Scientist: The target is lipopolysaccharide core heptose(II)-phosphate phosphatase from Endozoicomonadaceae.

Target sequence: MKRYLTRFFFTVAILGAGFLTGLLTQQLPQDTESLLADDAKGLFDLKSHWAQGNIVSLVRHGERCDRSDNICLDGEDGITLVGKEQTIELGKDYLQHLPMDNTIIYNSPVKRTEQSADFMFGERSETKNWLREGCKENLLQDILKYKQDGKNLILVTHSTCIDALGEKEGNKLIEFDIHEPETYGGSFFLAVDKSQQKVHVLGYLLANDWDNSRKS

Starting minibinder: MTPYKKAKAIAKEKGKELKRISISEAKRIAKEFEKRDDFRILEAGINKYKDEYVFFEVDGIVFDAEGD

Backbone model:
């Protein structure tokens, strides 16, 4: 009796601690992780999913002029000259690291996202209103609707849209301080299974992270 | 003059730190500090893309937020 009671309390205490930890883990948002974390394990996962055409990449536009002291490229409603360089280099990083053969590219119809997509990908990007209008409420549904199996999808959009992803559905997918200046030209990668209507976040690469993802 | 440049000019004139934050964080800070004597909304509105903006002061800091 006493020996079994001691083992019973030990087992209940272990299960109770695991239960509380499980509850706290399920109720607390987990920060979106860098793909470079854990010896770049996430980058391997990205490349594997990319080869299958399972990826949606959410890209924040380059540095906006109306909230910067840097020189504007073309009016305050666009990107800065620094933003131009960011997006040119980001486009090179995509082309260098990720095969683009079966990739679809869309941009928001806002000047800063149009300029960013043009410098990243040129004529390959097509403007879609749903990347701006209603994106805070509908972006996840629109991703699931428009993502094609076997084709990766790059979406050049806004931090507000990315931040709100999944919120309407009761499952906020991005937990990151995405409105900070360091996130201009940042990419947030989703793995999408369209047949099962499942989405999960692989992680992020900031604009400056790409040079570190290749070691010779 | 953009909301950011106005907020920066006011912070410089007052000798206060300027801190850029998200709209979500601005709402959290404003709610936390709304009853303080040094809390003051300097300007709030909607930008040309219909995103919220606000800049306010509290605790010797000018906070500046605008949607993207």
């Amino acid at each position: 009796m006493k020996r079994y009671l001691t083992r019973f309390f030990f087992t209940v205490a272990i299960l109770g601690a695991g239960f509380l930890t499980g509850l706290l883990t399920q109720q607390l948002p987990q920060d979106t992780e860098s793909l470079l974390a854990d010896d770049a394990k996430g980058l391997f996962d990205l490349k594997s999913h990319w080869a299958q055409g399972n990826i949606v990449s959410l890209v924040r536009h380059g540095e906006r002029c109306d909230r910067s002291d840097n020189i504007c490229l073309d009016g305050e409603d666009g990107i800065t000259l620094v933003g131009k360089e960011q997006t040119i280099e980001l486009g090179k990083d995509y082309l260098q690291h990720l095969p683009m053969d079966n990739t679809i590219i869309y941009n928001s119809p806002v000047k800063r996202t149009e300029q960013s997509a043009d410098f990243m990908f040129g004529e390959r990007s097509e403007t879609k209103n749903w990347l701006r209008e209603g994106c805070k409420e509908n972006l996840l549904q629109d991703i699931l609707k428009y993502k094609q199996d076997g084709k990766n999808l790059i979406l050049v959009t806004h931090s507000t849209c990315i931040d709100a992803l999944g919120e309407k559905e009761g499952n906020k997918l991005i937990e990151f301080d995405i409105h900070e200046p360091e996130t201009y030209g940042g990419s947030f990668f989703l793995a999408v299974d369209k047949s099962q209507q499942k989405v999960h976040v692989l992680g992020y690469l900031l604009a400056n992270d790409w040079d570190n993802s290749r070691k010779s | 003059m953009t909301p950011y440049k106005k907020a920066k000019a006011i912070a410089k004139e007052k000798g206060k730190e300027l801190k850029r934050i998200s709209i979500s964080e601005a709402k959290r800070i404003a709610k936390e500090f709304e009853k303080r004597d040094d809390f003051r909304i300097l300007e709030a509105g909607i930008n040309k893309y219909k995103d919220e903006y606000v800049f306010f002061e509290v605790d010797g800091i000018v906070f500046d937020a605008e949607g993207d």

All structures and binding effects here are computed, not observed.

What do arginine in place of Lys19 and phenylalanine in place of Tyr49 do to this binder?

Colleague: They greatly impair predicted binding. Tyr49 rests against target Val110, and its backbone hydrogen-bonds to target Arg132, while Lys19 has no steady partner. Phenylalanine removes only a hydroxyl, but this candidate has no reliable placement, so the cause is unclear.

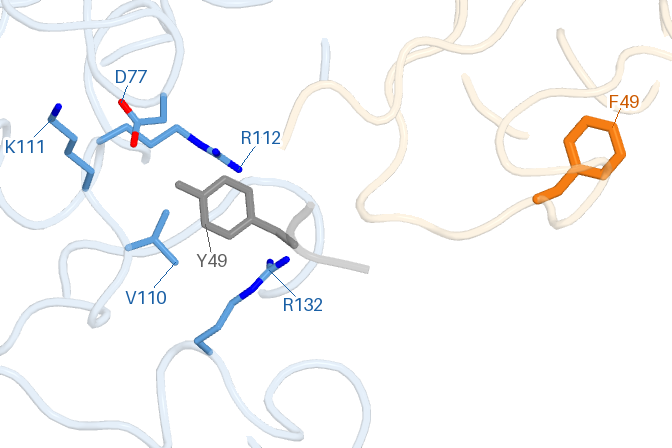
Phenylalanine (orange) in place of Tyr49 (gray), with target residues including Val110 and Arg132 in blue. Each close-up shows one of several predicted models, with close polar atoms joined by dashes; only those that persist from model to model count as bonds in the text.

Scientist: Evaluate threonine in place of Ser22, tryptophan in place of Tyr49 and glutamate in place of Asp64.

Colleague: A worse binder, by prediction, with an uncertain position. Ser22 touches target His179, and Asp64 forms a salt bridge with target Arg67. All three side chains grow, but none can be blamed individually.

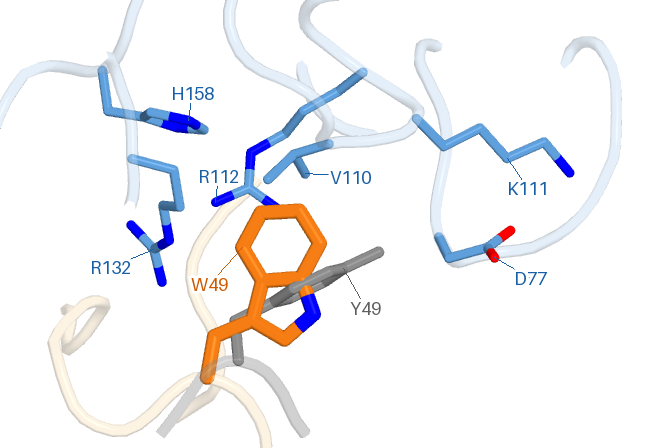
Tryptophan in place of Tyr49, with target Asp77, Val110 and Arg132.

Scientist: Would arginine in place of Lys8, lysine in place of Asn47 and aspartate in place of Ala65 be worth keeping?

Colleague: No, predicted binding declines, and no dependable complex emerges. Arginine keeps the charge that pairs Lys8 with target Asp69. Asn47 grazes target Arg64, which might repel a lysine, while Ala65 only brushes target Arg67.

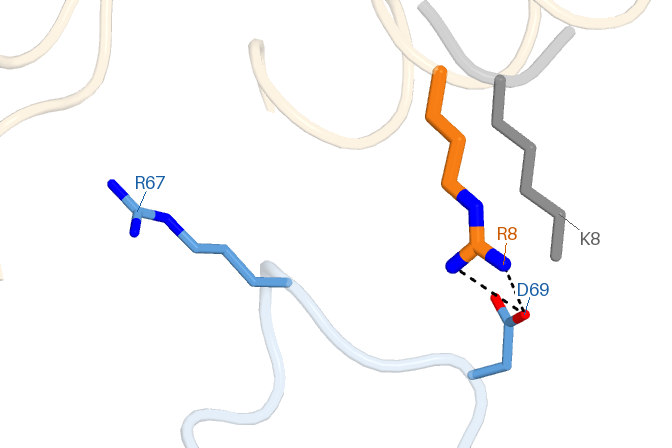
Arginine in place of Lys8, with target Arg67 and Asp69.

Scientist: Do proline in place of Lys5, lysine in place of Arg20 and aspartate in place of Tyr49 reduce the hold?

Colleague: Yes, the predicted hold is much reduced, with no settled arrangement. Proline may strain the first helix, and aspartate removes the ring beside target Val110. Arg20's hydrogen bond to the backbone of target Arg67 is also at risk.

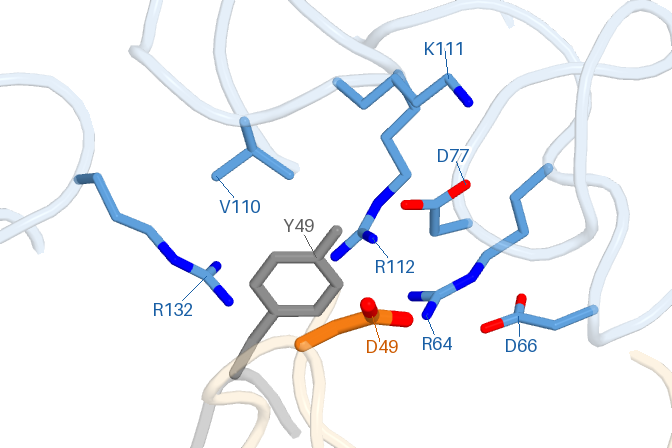
Aspartate in place of Tyr49, with target Asp66, Asp77 and Val110.

Scientist: What do histidine in place of Tyr49 and leucine in place of Gly67 do?

Colleague: They sharply impair modelled binding, leaving the placement unresolved. Gly67's backbone hydrogen-bonds to target Arg64, and a side chain there may crowd the binder's tail. Histidine also offers target Val110 a smaller, more polar ring.

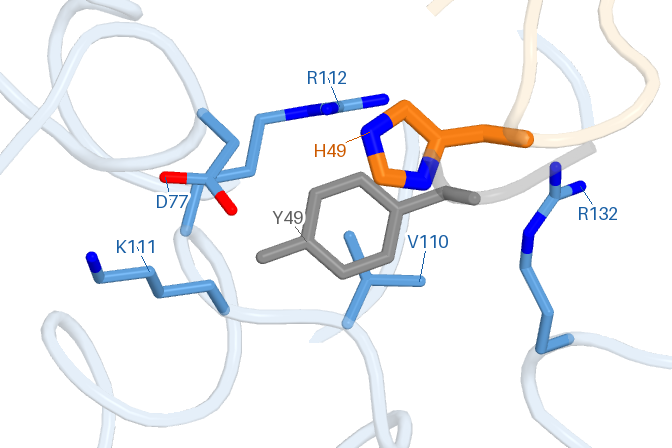
Histidine in place of Tyr49, with target Val110 and Arg132.

Scientist: How do you rate isoleucine in place of Pro3 with aspartate in place of Ser24?

Colleague: A far worse binder, as computed, with no trustworthy position. Neither original residue steadily touches the target, so the contacts don't explain it.

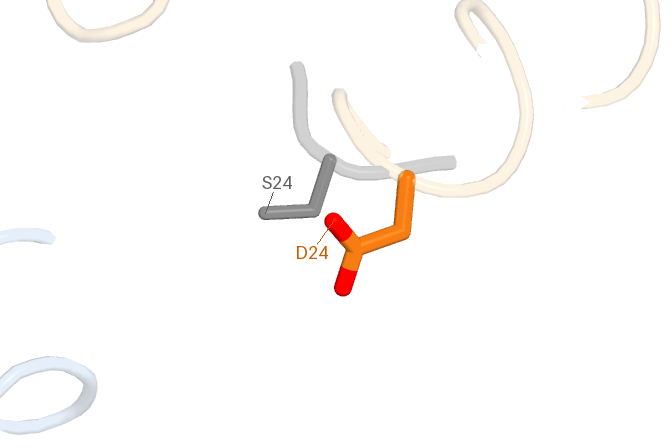
Aspartate in place of Ser24, with no target residue near enough to draw.

Scientist: Are glutamine in place of Asn47, asparagine in place of Gly67 and glutamate in place of Asp68 worth adopting?

Colleague: No, predicted binding declines steeply, and the docking becomes uncertain. Asp68 forms salt bridges with target Arg60, Arg64 and Arg112 and hydrogen bonds with target His61 and Ser159. Glutamate may be too long for that pocket, though losing the glycine could also matter.

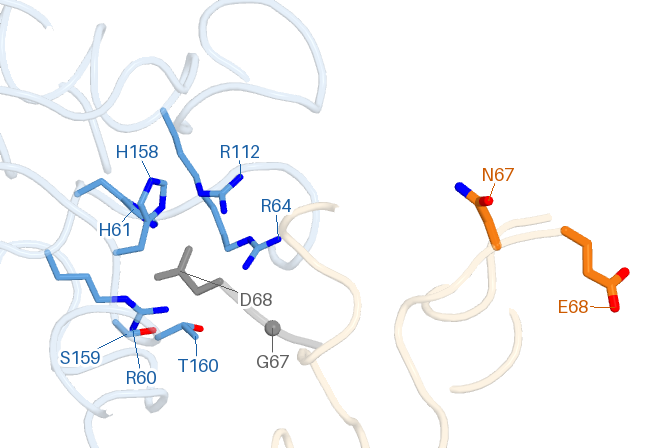
Glutamate in place of Asp68 and asparagine in place of Gly67, with target Arg60, Arg64 and Arg112.

Scientist: Is the hold weakened by arginine in place of Lys5 and glutamine in place of both Tyr49 and Asp68?

Colleague: Yes, greatly, in the predictions, which find no clear placement. Position 68 loses the side-chain charge that suits three target arginines, a plausible cause, but Tyr49's ring goes too. The starting sequence remains the best design so far.

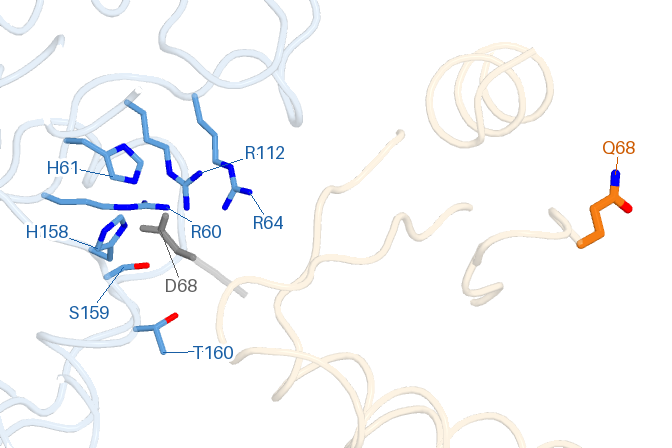
Glutamine in place of Asp68, with target Arg60, His61, Arg64 and Arg112.

Scientist: Explain the effect of isoleucine in place of both Pro3 and Phe55, with arginine in place of Lys19.

Colleague: They enhance predicted binding, so all three carry forward. None steadily contacts the target before or after. The binder shifts, and its Glu66 loses a salt bridge with target Arg64, so the contacts don't account for the gain.

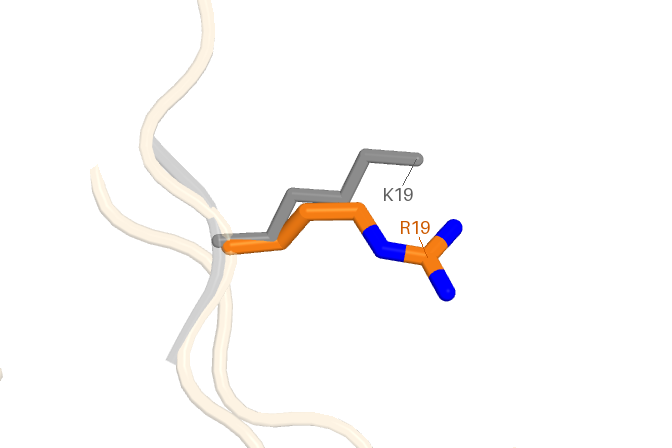
Arginine in place of Lys19, with no target residue close enough to show.

Scientist: Evaluate methionine in place of Tyr4, leucine in place of Lys27 and tyrosine in place of Glu34.

Colleague: Far worse than the best design so far, by prediction, and not reliably placed. Tyr4 lies against target Arg67, Ser68 and Asp69, hydrogen-bonding to the last, and methionine lacks its ring and hydroxyl. Lys27 merely skims target Ile14, and Glu34 has no steady partner.

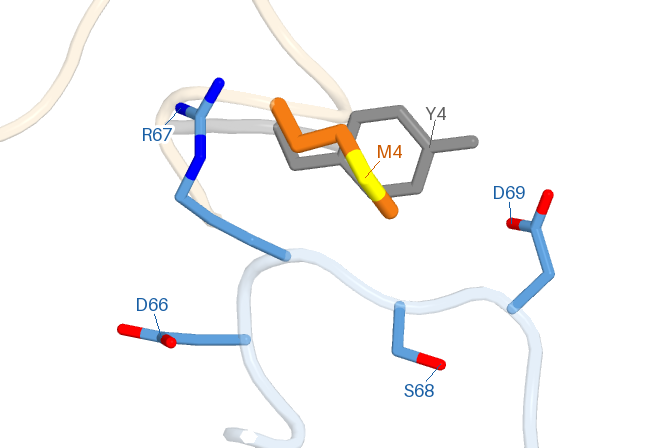
Methionine in place of Tyr4, with target Arg67, Ser68 and Asp69.

Scientist: Would leucine in place of Lys16 and tryptophan in place of Tyr49 be worth keeping?

Colleague: Yes, predicted binding improves, and both are kept. Tyr49 was down to its backbone bond with target Arg132, whereas the broader tryptophan meets target Asp66, Asp77 and Val110. The binder shifts, its Lys48 pairs with target Asp77, and its Glu66 regains target Arg64. Position 16 stays out of steady contact, so tryptophan is the likelier contributor, although it lost earlier alongside different substitutions.

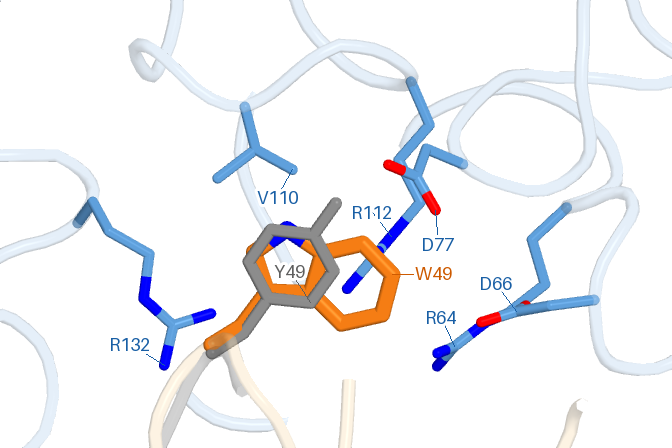
Tryptophan in place of Tyr49, with target Asp66, Asp77 and Val110.

Scientist: Does leucine in place of both Ile3 and Asp64 loosen the hold?

Colleague: Yes, the modelled hold is far weaker, with no convincing arrangement. Ile3 hardly reaches target Arg67, but Asp64 holds it through a salt bridge and a backbone hydrogen bond. Losing that charge may be the larger cost.

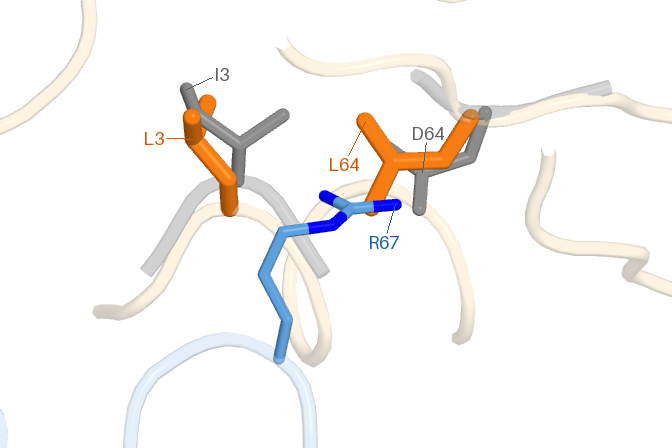
Leucine in place of Asp64 and Ile3, with target Arg67.

Scientist: What do glutamate in place of Trp49, phenylalanine in place of Asp64 and lysine in place of Glu66 do?

Colleague: They severely impair predicted binding, and the position becomes doubtful. Lysine puts a positive charge where Glu66 pairs with target Arg64 and Arg67, and phenylalanine removes a neighboring acid. Glutamate at 49 may also be repelled by target Asp66 and Asp77.

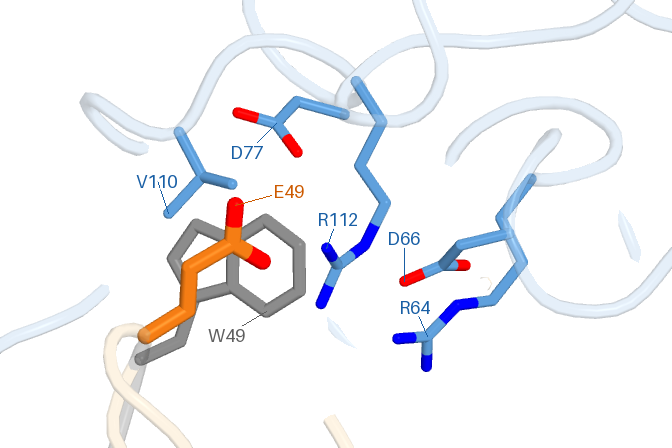
Glutamate in place of Trp49, with target Asp66, Asp77 and Val110.

Scientist: How does tyrosine in place of Asp64 with alanine in place of Glu66 compare?

Colleague: A much worse binder, as predicted, without a dependable placement. Both acids facing target Arg67 are gone. Their salt bridges seem to outweigh any repulsion between binder Glu66 and target Asp66.

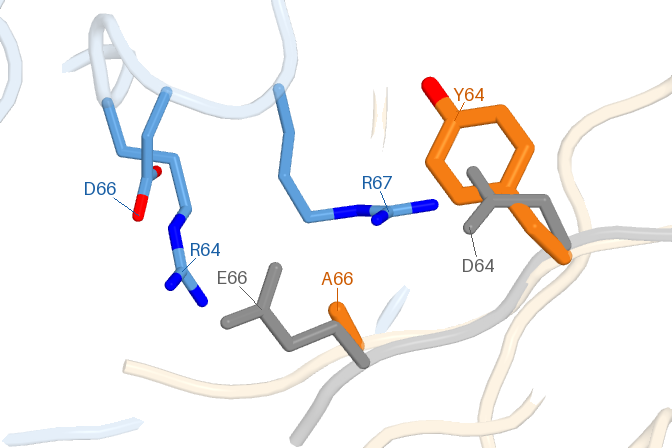
Alanine in place of Glu66 and tyrosine in place of Asp64, with target Arg64, Asp66 and Arg67.

Scientist: Are serine in place of Tyr4 and histidine in place of Arg20 worth adopting?

Colleague: No, predicted binding falls sharply. Serine touches target Asp66 and hydrogen-bonds to target Arg67, but gives up tyrosine's contacts with target Ser68 and Asp69. Histidine leans on target Arg67 without the old bond to its backbone. The binder shifts and loses its salt bridges to target Glu76 and Asp77, and new contacts from its Trp49 and Asp68 apparently don't compensate.

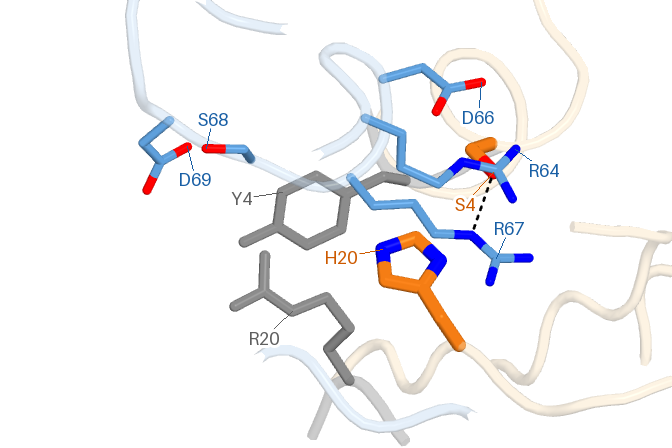
Serine in place of Tyr4 and histidine in place of Arg20, with target Asp66, Arg67 and Asp69.

Scientist: Do proline in place of Ile23, aspartate in place of Glu25 and valine in place of Ala65 reduce the hold?

Colleague: Yes, the computed hold drops greatly, and the placement is unclear. Only Ala65 even brushes the target, at Arg67. Proline might disturb the binder's second helix, but the contacts offer little explanation.

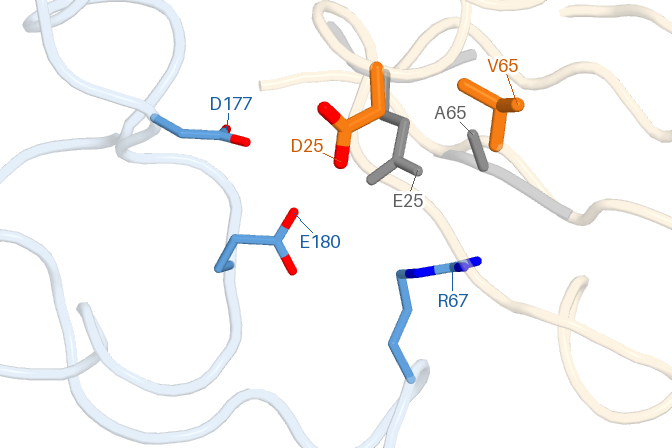
Aspartate in place of Glu25 and valine in place of Ala65, with target Arg67, Asp177 and Glu180.

Scientist: What do glutamine in place of Lys5, leucine in place of Ile29 and isoleucine in place of Ala30 do?

Colleague: They enhance predicted binding and are kept. Lys5's salt bridge with target Glu76 disappears, and none of the new residues steadily touches the target. Better packing of the binder's second helix is possible but unproven.

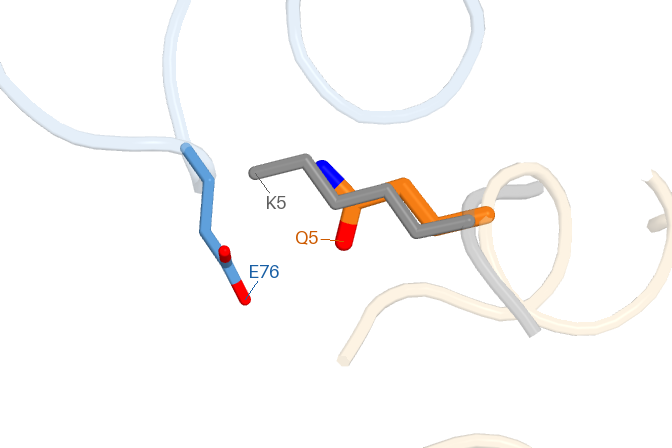
Glutamine in place of Lys5, with target Glu76.

Scientist: Which design is best overall?

Colleague: That last candidate, predicted to bind far better than the start, with a confidently modelled interface. It carries Ile3, Gln5, Leu16, Arg19, Leu29, Ile30, Trp49 and Ile55.

Final sequence: MTIYQKAKAIAKEKGLELRRISISEAKRLIKEFEKRDDFRILEAGINKWKDEYVIFEVDGIVFDAEGD

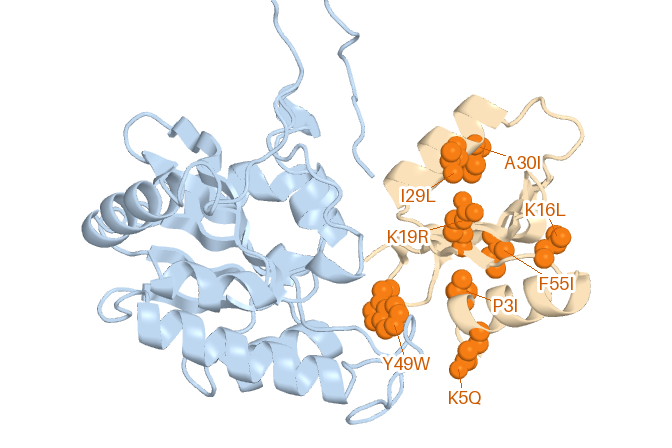
The final complex, with the target pale blue, the binder pale orange and substituted side chains as orange spheres.

Scientist: What does this target want from a binder?

Colleague: The predictions favor an acidic tail: Asp68 among target Arg60, Arg64 and Arg112, a compact Gly67, and Asp64 and Glu66 facing target Arg67. They also favor aromatic residues on the flanks, with Tyr4 against target residues 67 to 69 and Trp49 against target Asp66, Asp77 and Val110.

Supporting charges pair binder Lys8 with target Asp69, binder Lys48 with target Asp77, and binder Asp51 with target Arg132 and Lys136. Binder Arg20 hydrogen-bonds to the backbone of target Arg67, and binder Ser22 to target Asp177. The salt bridge at position 5 appears dispensable.

The predictions argue against neutralizing, reversing or lengthening the tail's acids, enlarging Gly67, shrinking the aromatics or adding proline to helices. Since substitutions always come in groups, each preference remains an inference.